Student: The target is nucleoid-associated protein MCA1327 from Methylococcus capsulatus.

Target sequence: MKNPLANLMQQAQRFQETFQKTQEEIAATEIQAESGGGLVKIRMNGKREVLKVEIDPSLRQEEHEVLEDLIAAAFNDGVRRVAKLKQEKMAGLTGSLGIPPGFNLPF

Starting binder: SLEALLIREFQKFMAIAIIYIAKVGGKNMNLSGEIEELKDSPDDKLFLSLAAQPKSDDAQDKMQEIFNKSFKKFKSLAEEVESQ

Computed backbone of the complex, before any changes:
């Protein structure tokens, strides 16, 4: 049980550690989402926890539905930005994969 | 043998990991053929079905669960082999 099997465990462990570190980086990264050209701003992290909501006072003069629409748009912008963050971080990992011999990539 | 099982579990883990990372990373994948590493268990079939679906948070969460399970199974088996 020496070099070949120890190498497999080492490869799997390195991969899991890199993956875990990337997930932790995503979770800790903060993004700022917005709508209405910045009239609604939402700060959130990669776990999609909302950290702060800022609403421009000028929206108090608008119909109630306008504020509700802009809030929904800002949350959807946040979801999109977090999805993009995840995609960019994971795409970066594919370049560092140690592909075992004989494994066929589906892409 | 126990070593053969370990090699097989490693191959499954790597296939799962590579497909998961490619899916989340936005790579187009051809999953229409049989994936040799992922044909043994219901989890293997479920994972491939999720990977073939349009991207969604729910599908990715389930794929991540299978990814984590595969690593734990491989690690447990590797520890058993080393304790021999």
């Amino acid at each position: 049980m020496k070099n070949p099997l120890a190498n497999l465990m080492q490869q799997a462990q390195r991969f899991q550690e890199t993956f875990q570190k990337t997930q932790e980086e995503i979770a800790a990264t903060e993004i700022q989402a917005e709508s209405g050209g910045g009239l609604v701003k939402i700060r959130m992290n990669g776990k999609r926890e909302v950290l702060k909501v800022e609403i421009d006072p000028s929206l108090r003069q608008e119909e109630h539905e306008v504020l509700e629409d802009l809030i929904a748009a800002a949350f959807n912008d946040g979801v999109r930005r977090v999805a993009k963050l995840k995609q960019e971080k994971m795409a970066g990992l594919t370049g560092s994969l140690g592909i075992p011999p004989g494994f066929n990539l589906p892409f | 043998s126990l070593e053969a099982l370990l090699i097989r579990e490693f191959q499954k883990f790597m296939a799962i990991a590579i497909i998961y990372i490619a899916k989340v990373g936005g790579k187009n994948m051809n999953l229409s053929g049989e994936i040799e590493e992922l044909k043994d268990s219901p989890d293997d079939k479920l994972f491939l079905s999720l990977a073939a679906q349009p991207k969604s948070d729910d599908a990715q969460d389930k794929m991540q669960e299978i990814f984590n399970k595969s690593f734990k199974k491989f690690k447990s088996l590797a520890e058993e082999v080393e304790s021999q």

All structures and binding outcomes here are computed predictions, not measurements.

The first variant puts tryptophan in place of binder Ala17, which meets target Phe15 from helix 1, and tyrosine in place of loop residue Asn30, whose backbone hydrogen-bonds to target Pro106. Does this weaken the predicted interaction?

Tutor: Yes, greatly. No reliable bound arrangement emerges. Tryptophan may be too large for alanine's space, though either mutation could be responsible. The starting binder remains the working design.

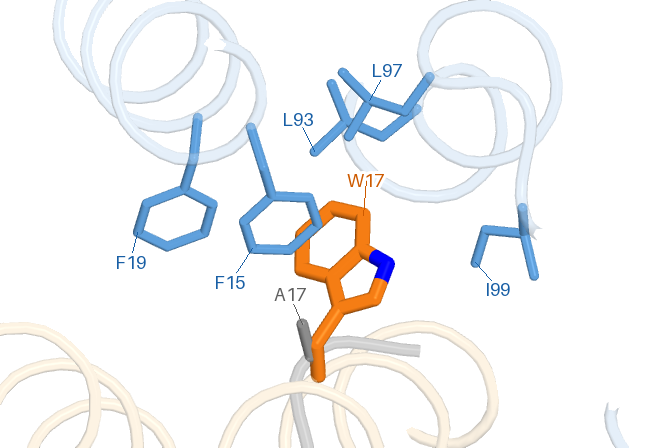
Tryptophan in place of Ala17 near target Phe15, Phe19 and Leu93, with the old side chain gray, the new orange and target residues blue. The close-ups each come from a single predicted structure, whose polar contacts are dashed; the text follows the consensus of the predictions, so the two can differ.

Student: Take leucine in place of Lys27, a loop residue against target Phe107, and leucine in place of Glu82, which has no stable contact from helix 4. True or false: predicted binding changes very little.

Tutor: False; it improves greatly, and both mutations enter the working design. Leu27 rests on target Ala91 and Thr94, and Leu82 on target Leu5. Both replace a charge with a hydrocarbon side chain, which probably suits these largely nonpolar patches.

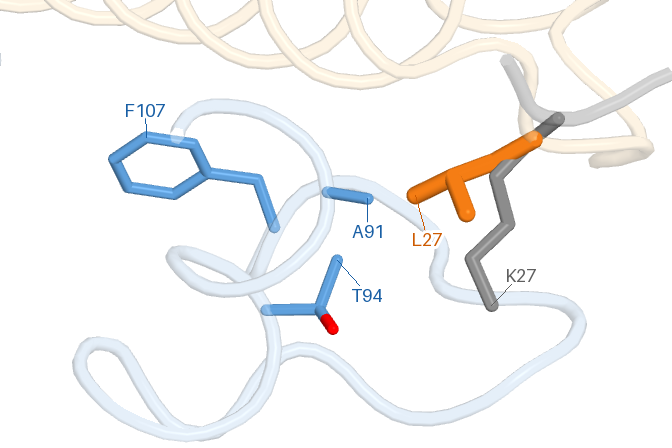
Leucine in place of Lys27, with target Ala91, Thr94 and Phe107.

Student: Binder Met14 in helix 1 touches target Phe15, while Asp57 in helix 4 forms salt bridges with target Arg48 and Lys86. With phenylalanine and glutamine in their respective places, is predicted binding tighter or looser?

Tutor: Looser. Phe14 adds target Phe103, and Gln57 still touches both basic residues, but without a complementary charge. Losing the salt bridges may outweigh the added packing.

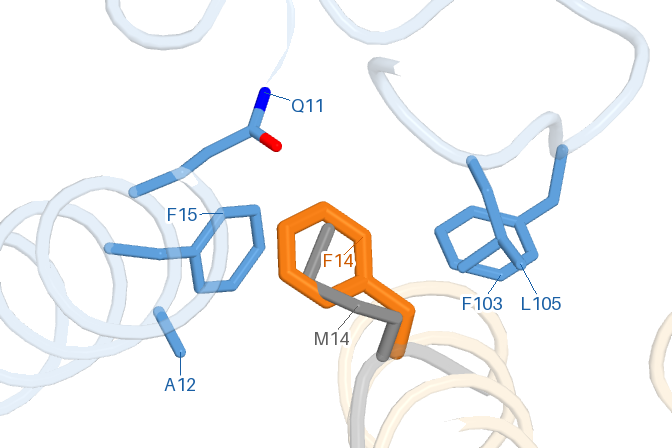
Phenylalanine in place of Met14, with target Phe15 and Phe103.

Student: Binder Tyr20 in helix 1 and Gln64 in helix 4 both contact target Phe19 and Gln23, the tyrosine hydrogen-bonding to the latter. Does phenylalanine in place of Tyr20, with threonine in place of Gln64, weaken the interaction?

Tutor: No, the predicted interaction is essentially unaffected, and the working design stays. Phe20 lies against target Phe19 and Met90, while Thr64 hydrogen-bonds to target Gln23, perhaps compensating for the missing tyrosine hydroxyl.

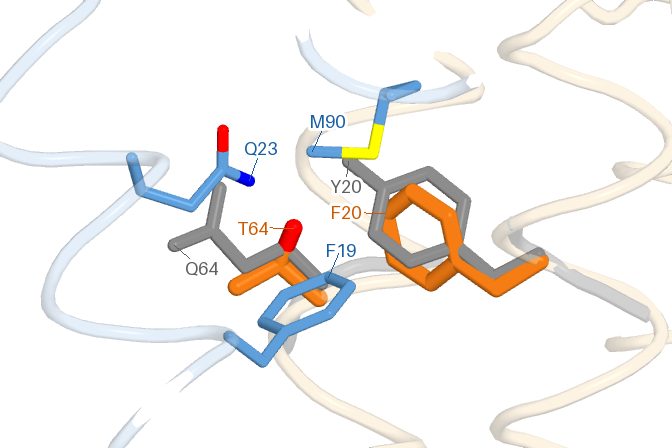
Phenylalanine in place of Tyr20 and threonine in place of Gln64, with target Phe19, Gln23 and Met90.

Student: Consider isoleucine in place of Phe13, which covers target Ala12 and Phe15 from helix 1, and histidine in place of Leu82, which meets target Leu5. True or false: binding changes very little.

Tutor: False; predicted binding deteriorates sharply. Ile13 only grazes target Ala12, and His82 finds no lasting partner. Two hydrophobic patches lose cover together, which likely explains the drop.

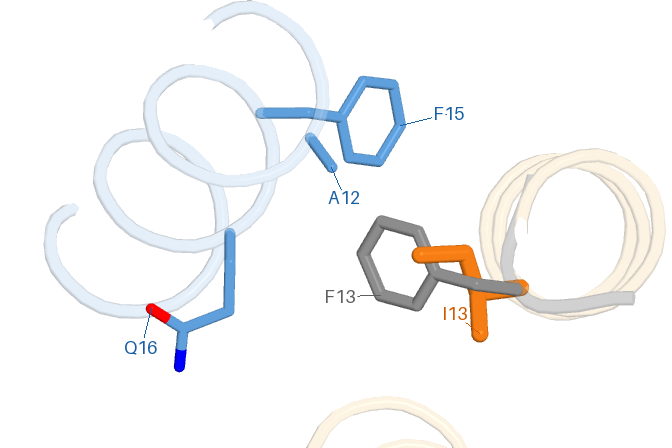
Isoleucine in place of Phe13, with target Ala12, Phe15 and Gln16.

Student: Binder Gly25 in helix 1 skims target Gln87, Met90 and Ala91. Is a variant with alanine there, plus phenylalanine in place of Tyr20, tighter or looser?

Tutor: Much looser, by prediction. Ala25 presses on target Met90 and Ala91, binder Leu27 loses its contact with the latter, and Phe20 cannot hydrogen-bond to target Gln23. Since an earlier variant tolerates Phe20, I suspect crowding by the added methyl group.

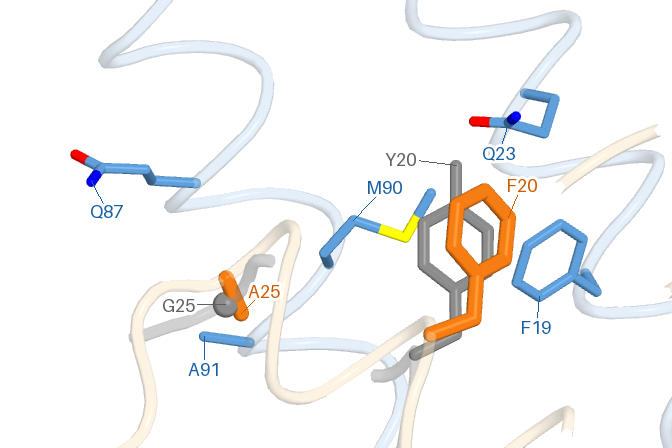
Alanine in place of Gly25 and phenylalanine in place of Tyr20, with target Phe19, Gln23, Met90 and Ala91.

Student: Binder Gln11 in helix 1 leans on target Phe107. Does alanine in its place, again with phenylalanine in place of Tyr20, weaken the interaction?

Tutor: Yes, it weakens the modelled interaction. Ala11 makes no consistent contact, and Phe20 keeps target Phe19 without the hydrogen bond. Alanine is probably too short to reach target Phe107, but both losses could contribute.

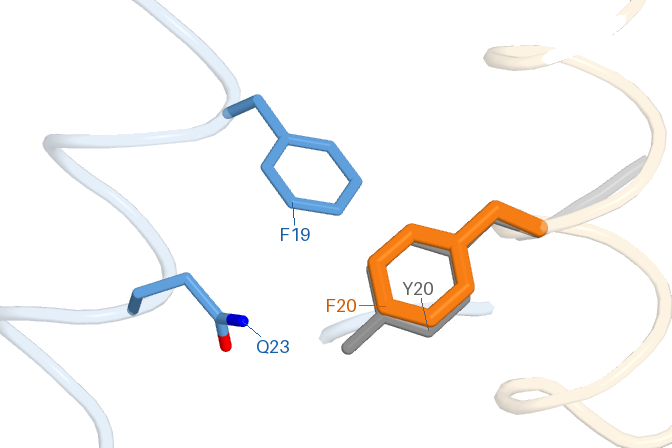
Phenylalanine in place of Tyr20, with target Phe19 and Gln23.

Student: In helix 1, put lysines in place of Glu3, which currently has no stable contact, and Ile7, which touches target Phe107. True or false: binding changes very little.

Tutor: False; computed binding is far weaker. Neither lysine engages the target steadily. A hydrophobic contact disappears, and the added positive charge may also be unfavorable.

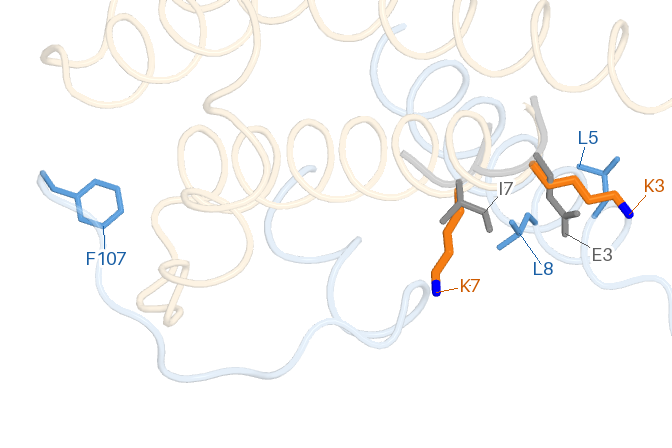
Lysines in place of Glu3 and Ile7, with target Leu5, Leu8 and Phe107.

Student: Binder Lys72 in helix 4 has no regular target partner. With glutamate there and phenylalanine in place of Tyr20, is binding tighter or looser?

Tutor: Looser in the prediction. Glu72 also lacks a partner. Phe20 keeps target Phe19 and loses the bond to target Gln23, although binder Gln64 gains one there. The contacts do not clearly explain the decline.

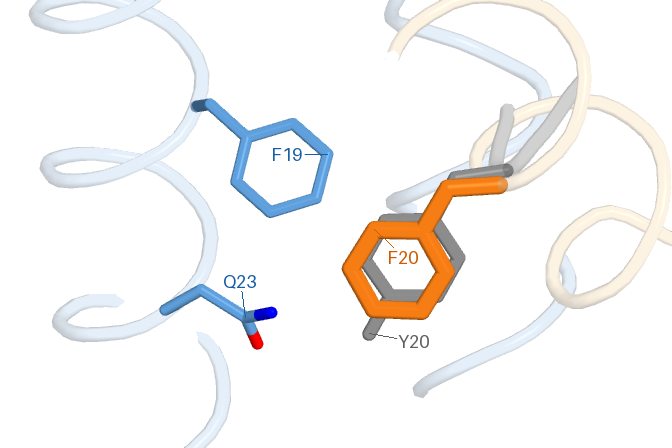
Phenylalanine in place of Tyr20, beside target Phe19 and Gln23.

Student: Binder Ile18 in helix 1 sits against target Phe103, and loop residue Met29 brushes target Ile99 and Pro100. Does threonine in place of Ile18, with alanine in place of Met29, weaken the interaction?

Tutor: Yes, the predicted loss is large. Thr18 scarcely reaches target Ile99, and Ala29 holds no contact. Smaller side chains, one of them polar, probably cover the target's hydrophobic tail poorly.

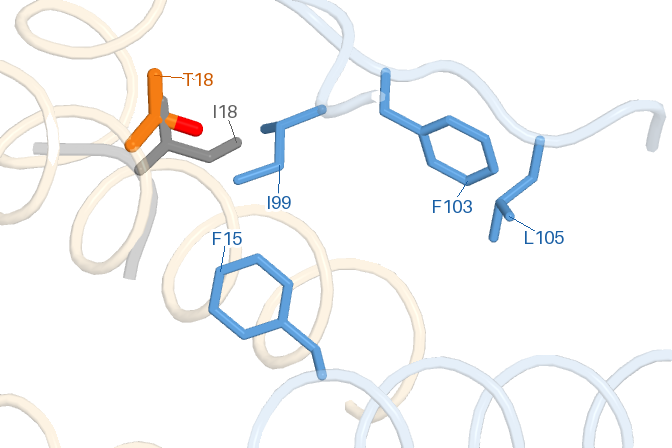
Threonine in place of Ile18, with target Ile99, Phe103 and Leu105.

Student: Try asparagine in place of Gly25, beside target Met90, and methionine in place of Phe74, which spans target Leu8, Met9 and Ala12 from helix 4. True or false: binding changes very little.

Tutor: False; predicted binding deteriorates severely, and the complex is too uncertain to assign contacts. Asparagine may crowd the target helix, while flexible methionine may substitute poorly for a broad ring.

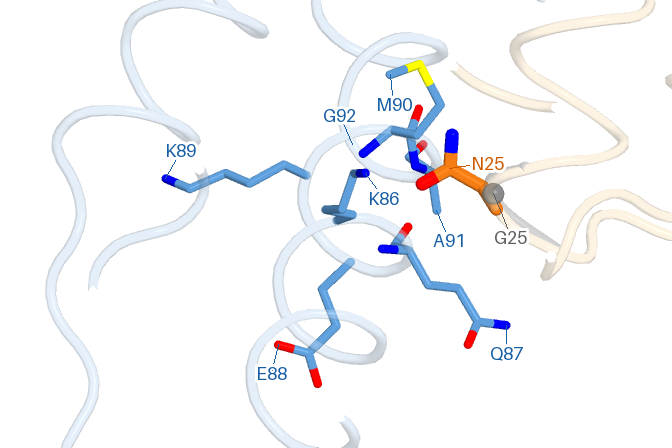
Asparagine in place of Gly25, overlaid on the working design's pose, with target Gln87, Met90 and Ala91.

Student: What about alanine in place of Leu6, which touches target Leu5 from helix 1, and valine in place of Gln64, which touches target Phe19 and Gln23? Tighter or looser?

Tutor: Tighter, as modelled, so both join the working design. Ala6 retains target Leu5, which binder Phe74 and Ala78 now also reach, and Val64 retains target Phe19. Alanine may let helix 4 settle closer, and nonpolar valine may suit the aromatic ring, but their contributions cannot be separated.

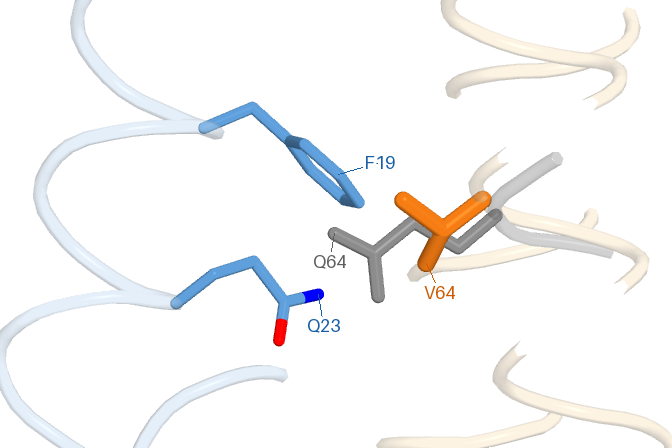
Valine in place of Gln64, with target Phe19 and Gln23.

Student: Binder Met29 now lacks a stable contact, and Leu82 lies against target Asn3 and Ala6. Does serine in place of Met29, with methionine in place of Leu82, weaken the interaction?

Tutor: No, predicted binding is about the same, and neither is kept. Ser29 hydrogen-bonds to the backbone of target Pro106, and Met82 adds target Met9. Contacts lost by binder Leu27 and Ala78 may offset these gains.

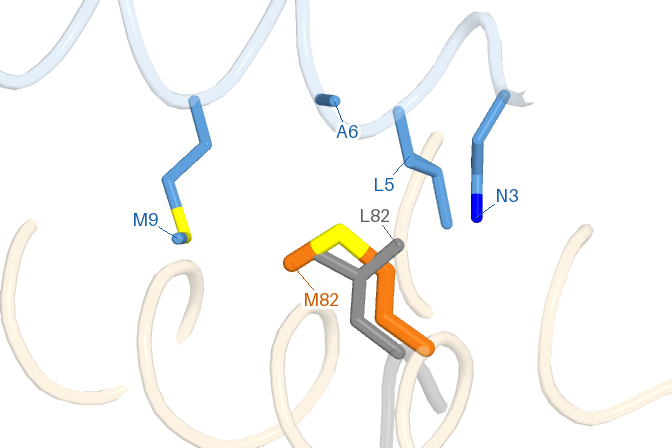
Methionine in place of Leu82, with target Asn3, Ala6 and Met9.

Student: In helix 4, binder Phe67 contacts target Phe15, Gln16 and Phe19, while Phe74 covers target Leu5, Leu8, Met9 and Ala12. True or false: serine in place of Phe67, with tryptophan in place of Phe74, changes binding very little.

Tutor: False; expected affinity falls steeply. Trp74 keeps most of the old partners, but Ser67 hardly reaches target Phe19, and binder Val64 loses it. Uncovering that aromatic patch is a likely cause, though tryptophan's bulk could contribute.

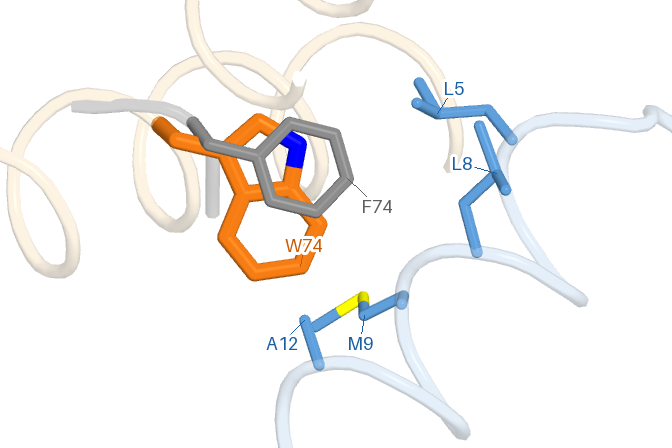
Tryptophan in place of Phe74, with target Leu5, Leu8, Met9 and Ala12.

Student: Suppose we put isoleucine in place of Gly25, near target Met90, and aspartate in place of Phe71, which covers target Ala12, Gln13 and Gln16 from helix 4. Tighter or looser?

Tutor: Far looser in the prediction, and the binder shifts position. Ile25 meets target Met90, Asp71 makes only glancing contacts, and binder Tyr20 loses its hydrogen bond. Crowding at position 25 and a charge replacing a ring are both plausible causes.

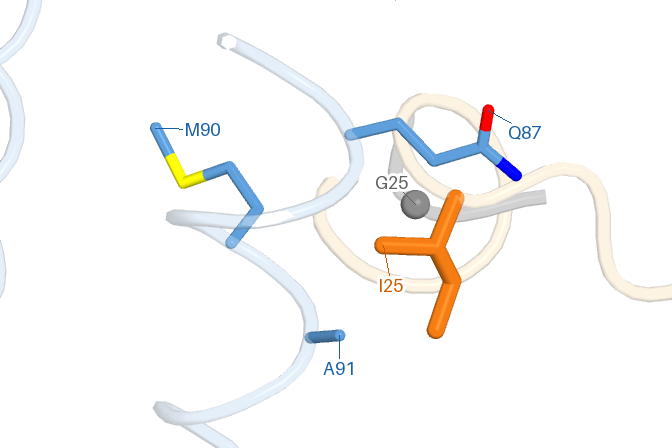
Isoleucine in place of Gly25, with target Gln87, Met90 and Ala91.

Student: Binder Glu37 in helix 2 has no persistent contact, while Ala78 in helix 4 touches target Leu5 and Met9. Does glutamine in place of Glu37, with valine in place of Ala78, weaken the interaction?

Tutor: No, the computed interaction is essentially unaffected, so the working design stands. Gln37 stays unengaged and Val78 keeps target Met9. Gains and losses in packing elsewhere appear to balance.

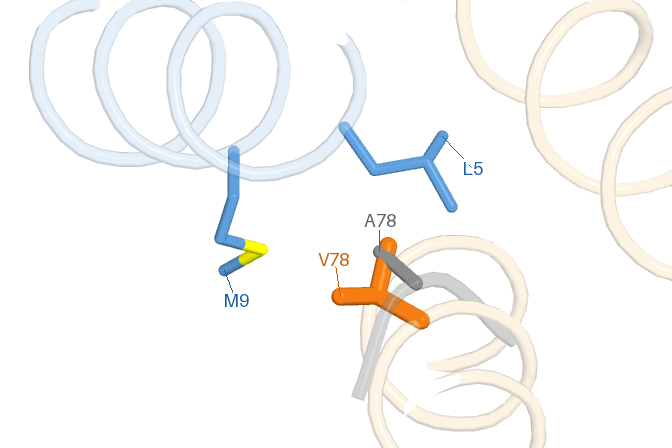
Valine in place of Ala78, with target Leu5 and Met9.

Student: Take phenylalanine in place of Tyr20, now contacting target Phe19, Gln23 and Met90, and leucine in place of Phe67, contacting target Phe15, Gln16 and Phe19. True or false: predicted binding changes very little.

Tutor: True, and neither is carried forward. Phe20 retains target Phe19 and Met90, and Leu67 retains both target phenylalanines. Preserving hydrophobic cover seems sufficient here.

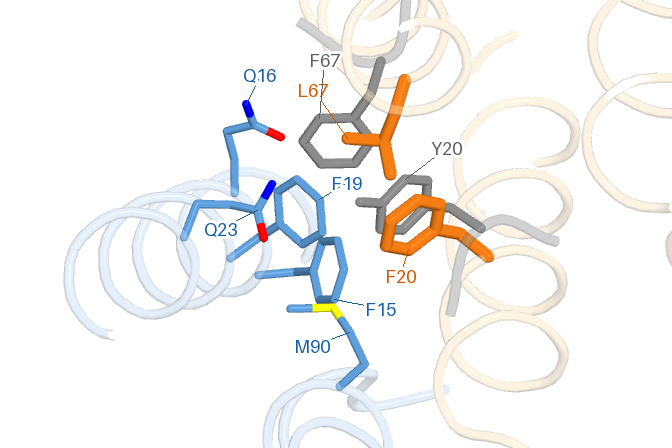
Phenylalanine in place of Tyr20 and leucine in place of Phe67, with target Phe15, Phe19 and Met90.

Student: With glycine in place of Ala17, which touches target Phe15, and glutamate in place of the unengaged Met29, is the variant tighter or looser?

Tutor: Predicted binding is tighter, and the working design takes both. Gly17 only brushes target Phe15, while Glu29 lies against target Phe103 and hydrogen-bonds to the backbone of target Gly102. Binder Phe10, Phe13 and Ile18 gain contacts. Glycine may allow a closer fit, and glutamate may steady the target's tail.

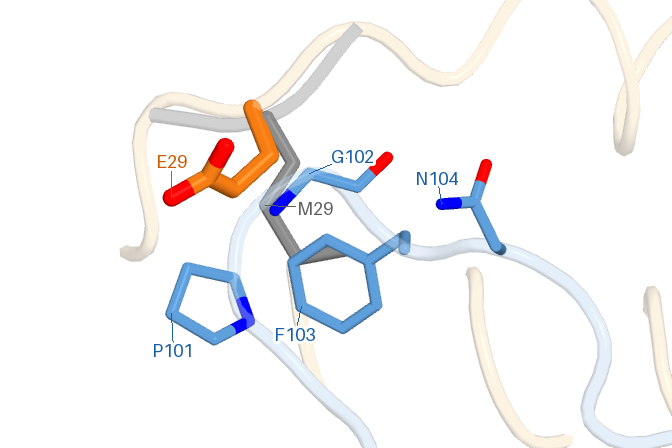
Glutamate in place of Met29, with target Gly102 and Phe103.

Student: Does methionine in place of that Glu29 weaken the interaction, when paired with aspartate in place of Asn30, which lightly touches target Gly102 and Phe103?

Tutor: No, predicted affinity is about the same, and neither is adopted. Met29 grazes target Ile99, and Asp30 has no stable partner. The Glu29 hydrogen bond therefore seems dispensable, hinting that Gly17 matters, although the second mutation clouds the comparison.

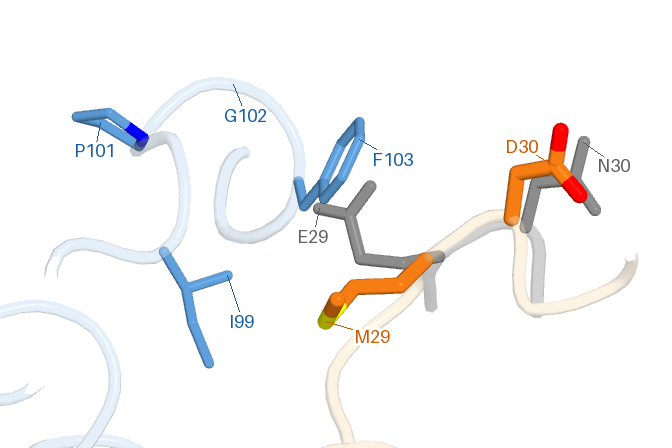
Methionine in place of Glu29 and aspartate in place of Asn30, with target Ile99, Gly102 and Phe103.

Student: Which design is best overall?

Tutor: The one carrying Ala6, Gly17, Leu27, Glu29, Val64 and Leu82. It is predicted to bind far better than the start, with a confidently modelled interface.

Its sequence: SLEALAIREFQKFMAIGIIYIAKVGGLNENLSGEIEELKDSPDDKLFLSLAAQPKSDDAQDKMVEIFNKSFKKFKSLAEEVLSQ

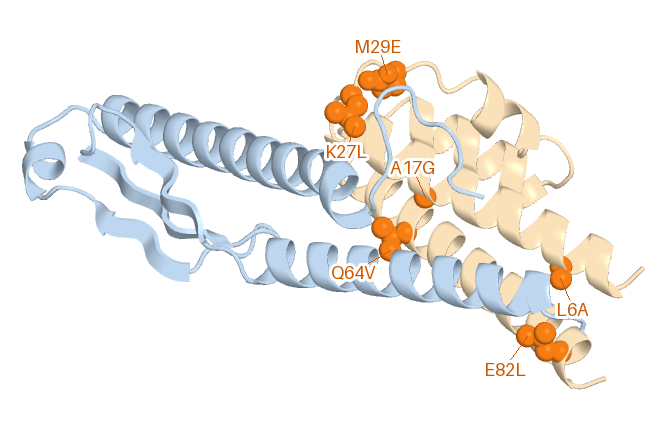
The final complex, with the target pale blue, the binder pale orange and side chains that differ from the start as orange spheres.

Student: What does this target want from a binder?

Tutor: The predictions favor a broad hydrophobic face built from helices 1 and 4. Binder Phe10, Phe13, Phe67, Phe71 and Phe74 cover the target helix from Leu5 to Phe19, with leucine tolerated at binder position 67. Binder Ile21 and an aromatic ring at 20 bridge target Phe19 and Met90, and binder Ile18 covers Phe103 and Leu105 in the target's tail. Nonpolar side chains at binder positions 27, 64 and 82 extend this face, while Asp57 supplies a negative charge for target Arg48 and Lys86.

They also favor small residues at binder positions 6 and 17, and glycine at 25. Because the mutations come in pairs, these individual preferences remain inferences. The changes to avoid appear to be bulk at 17 or 25, loss of the charge at 57, and polar or charged replacements at 7, 18, 67 and 71.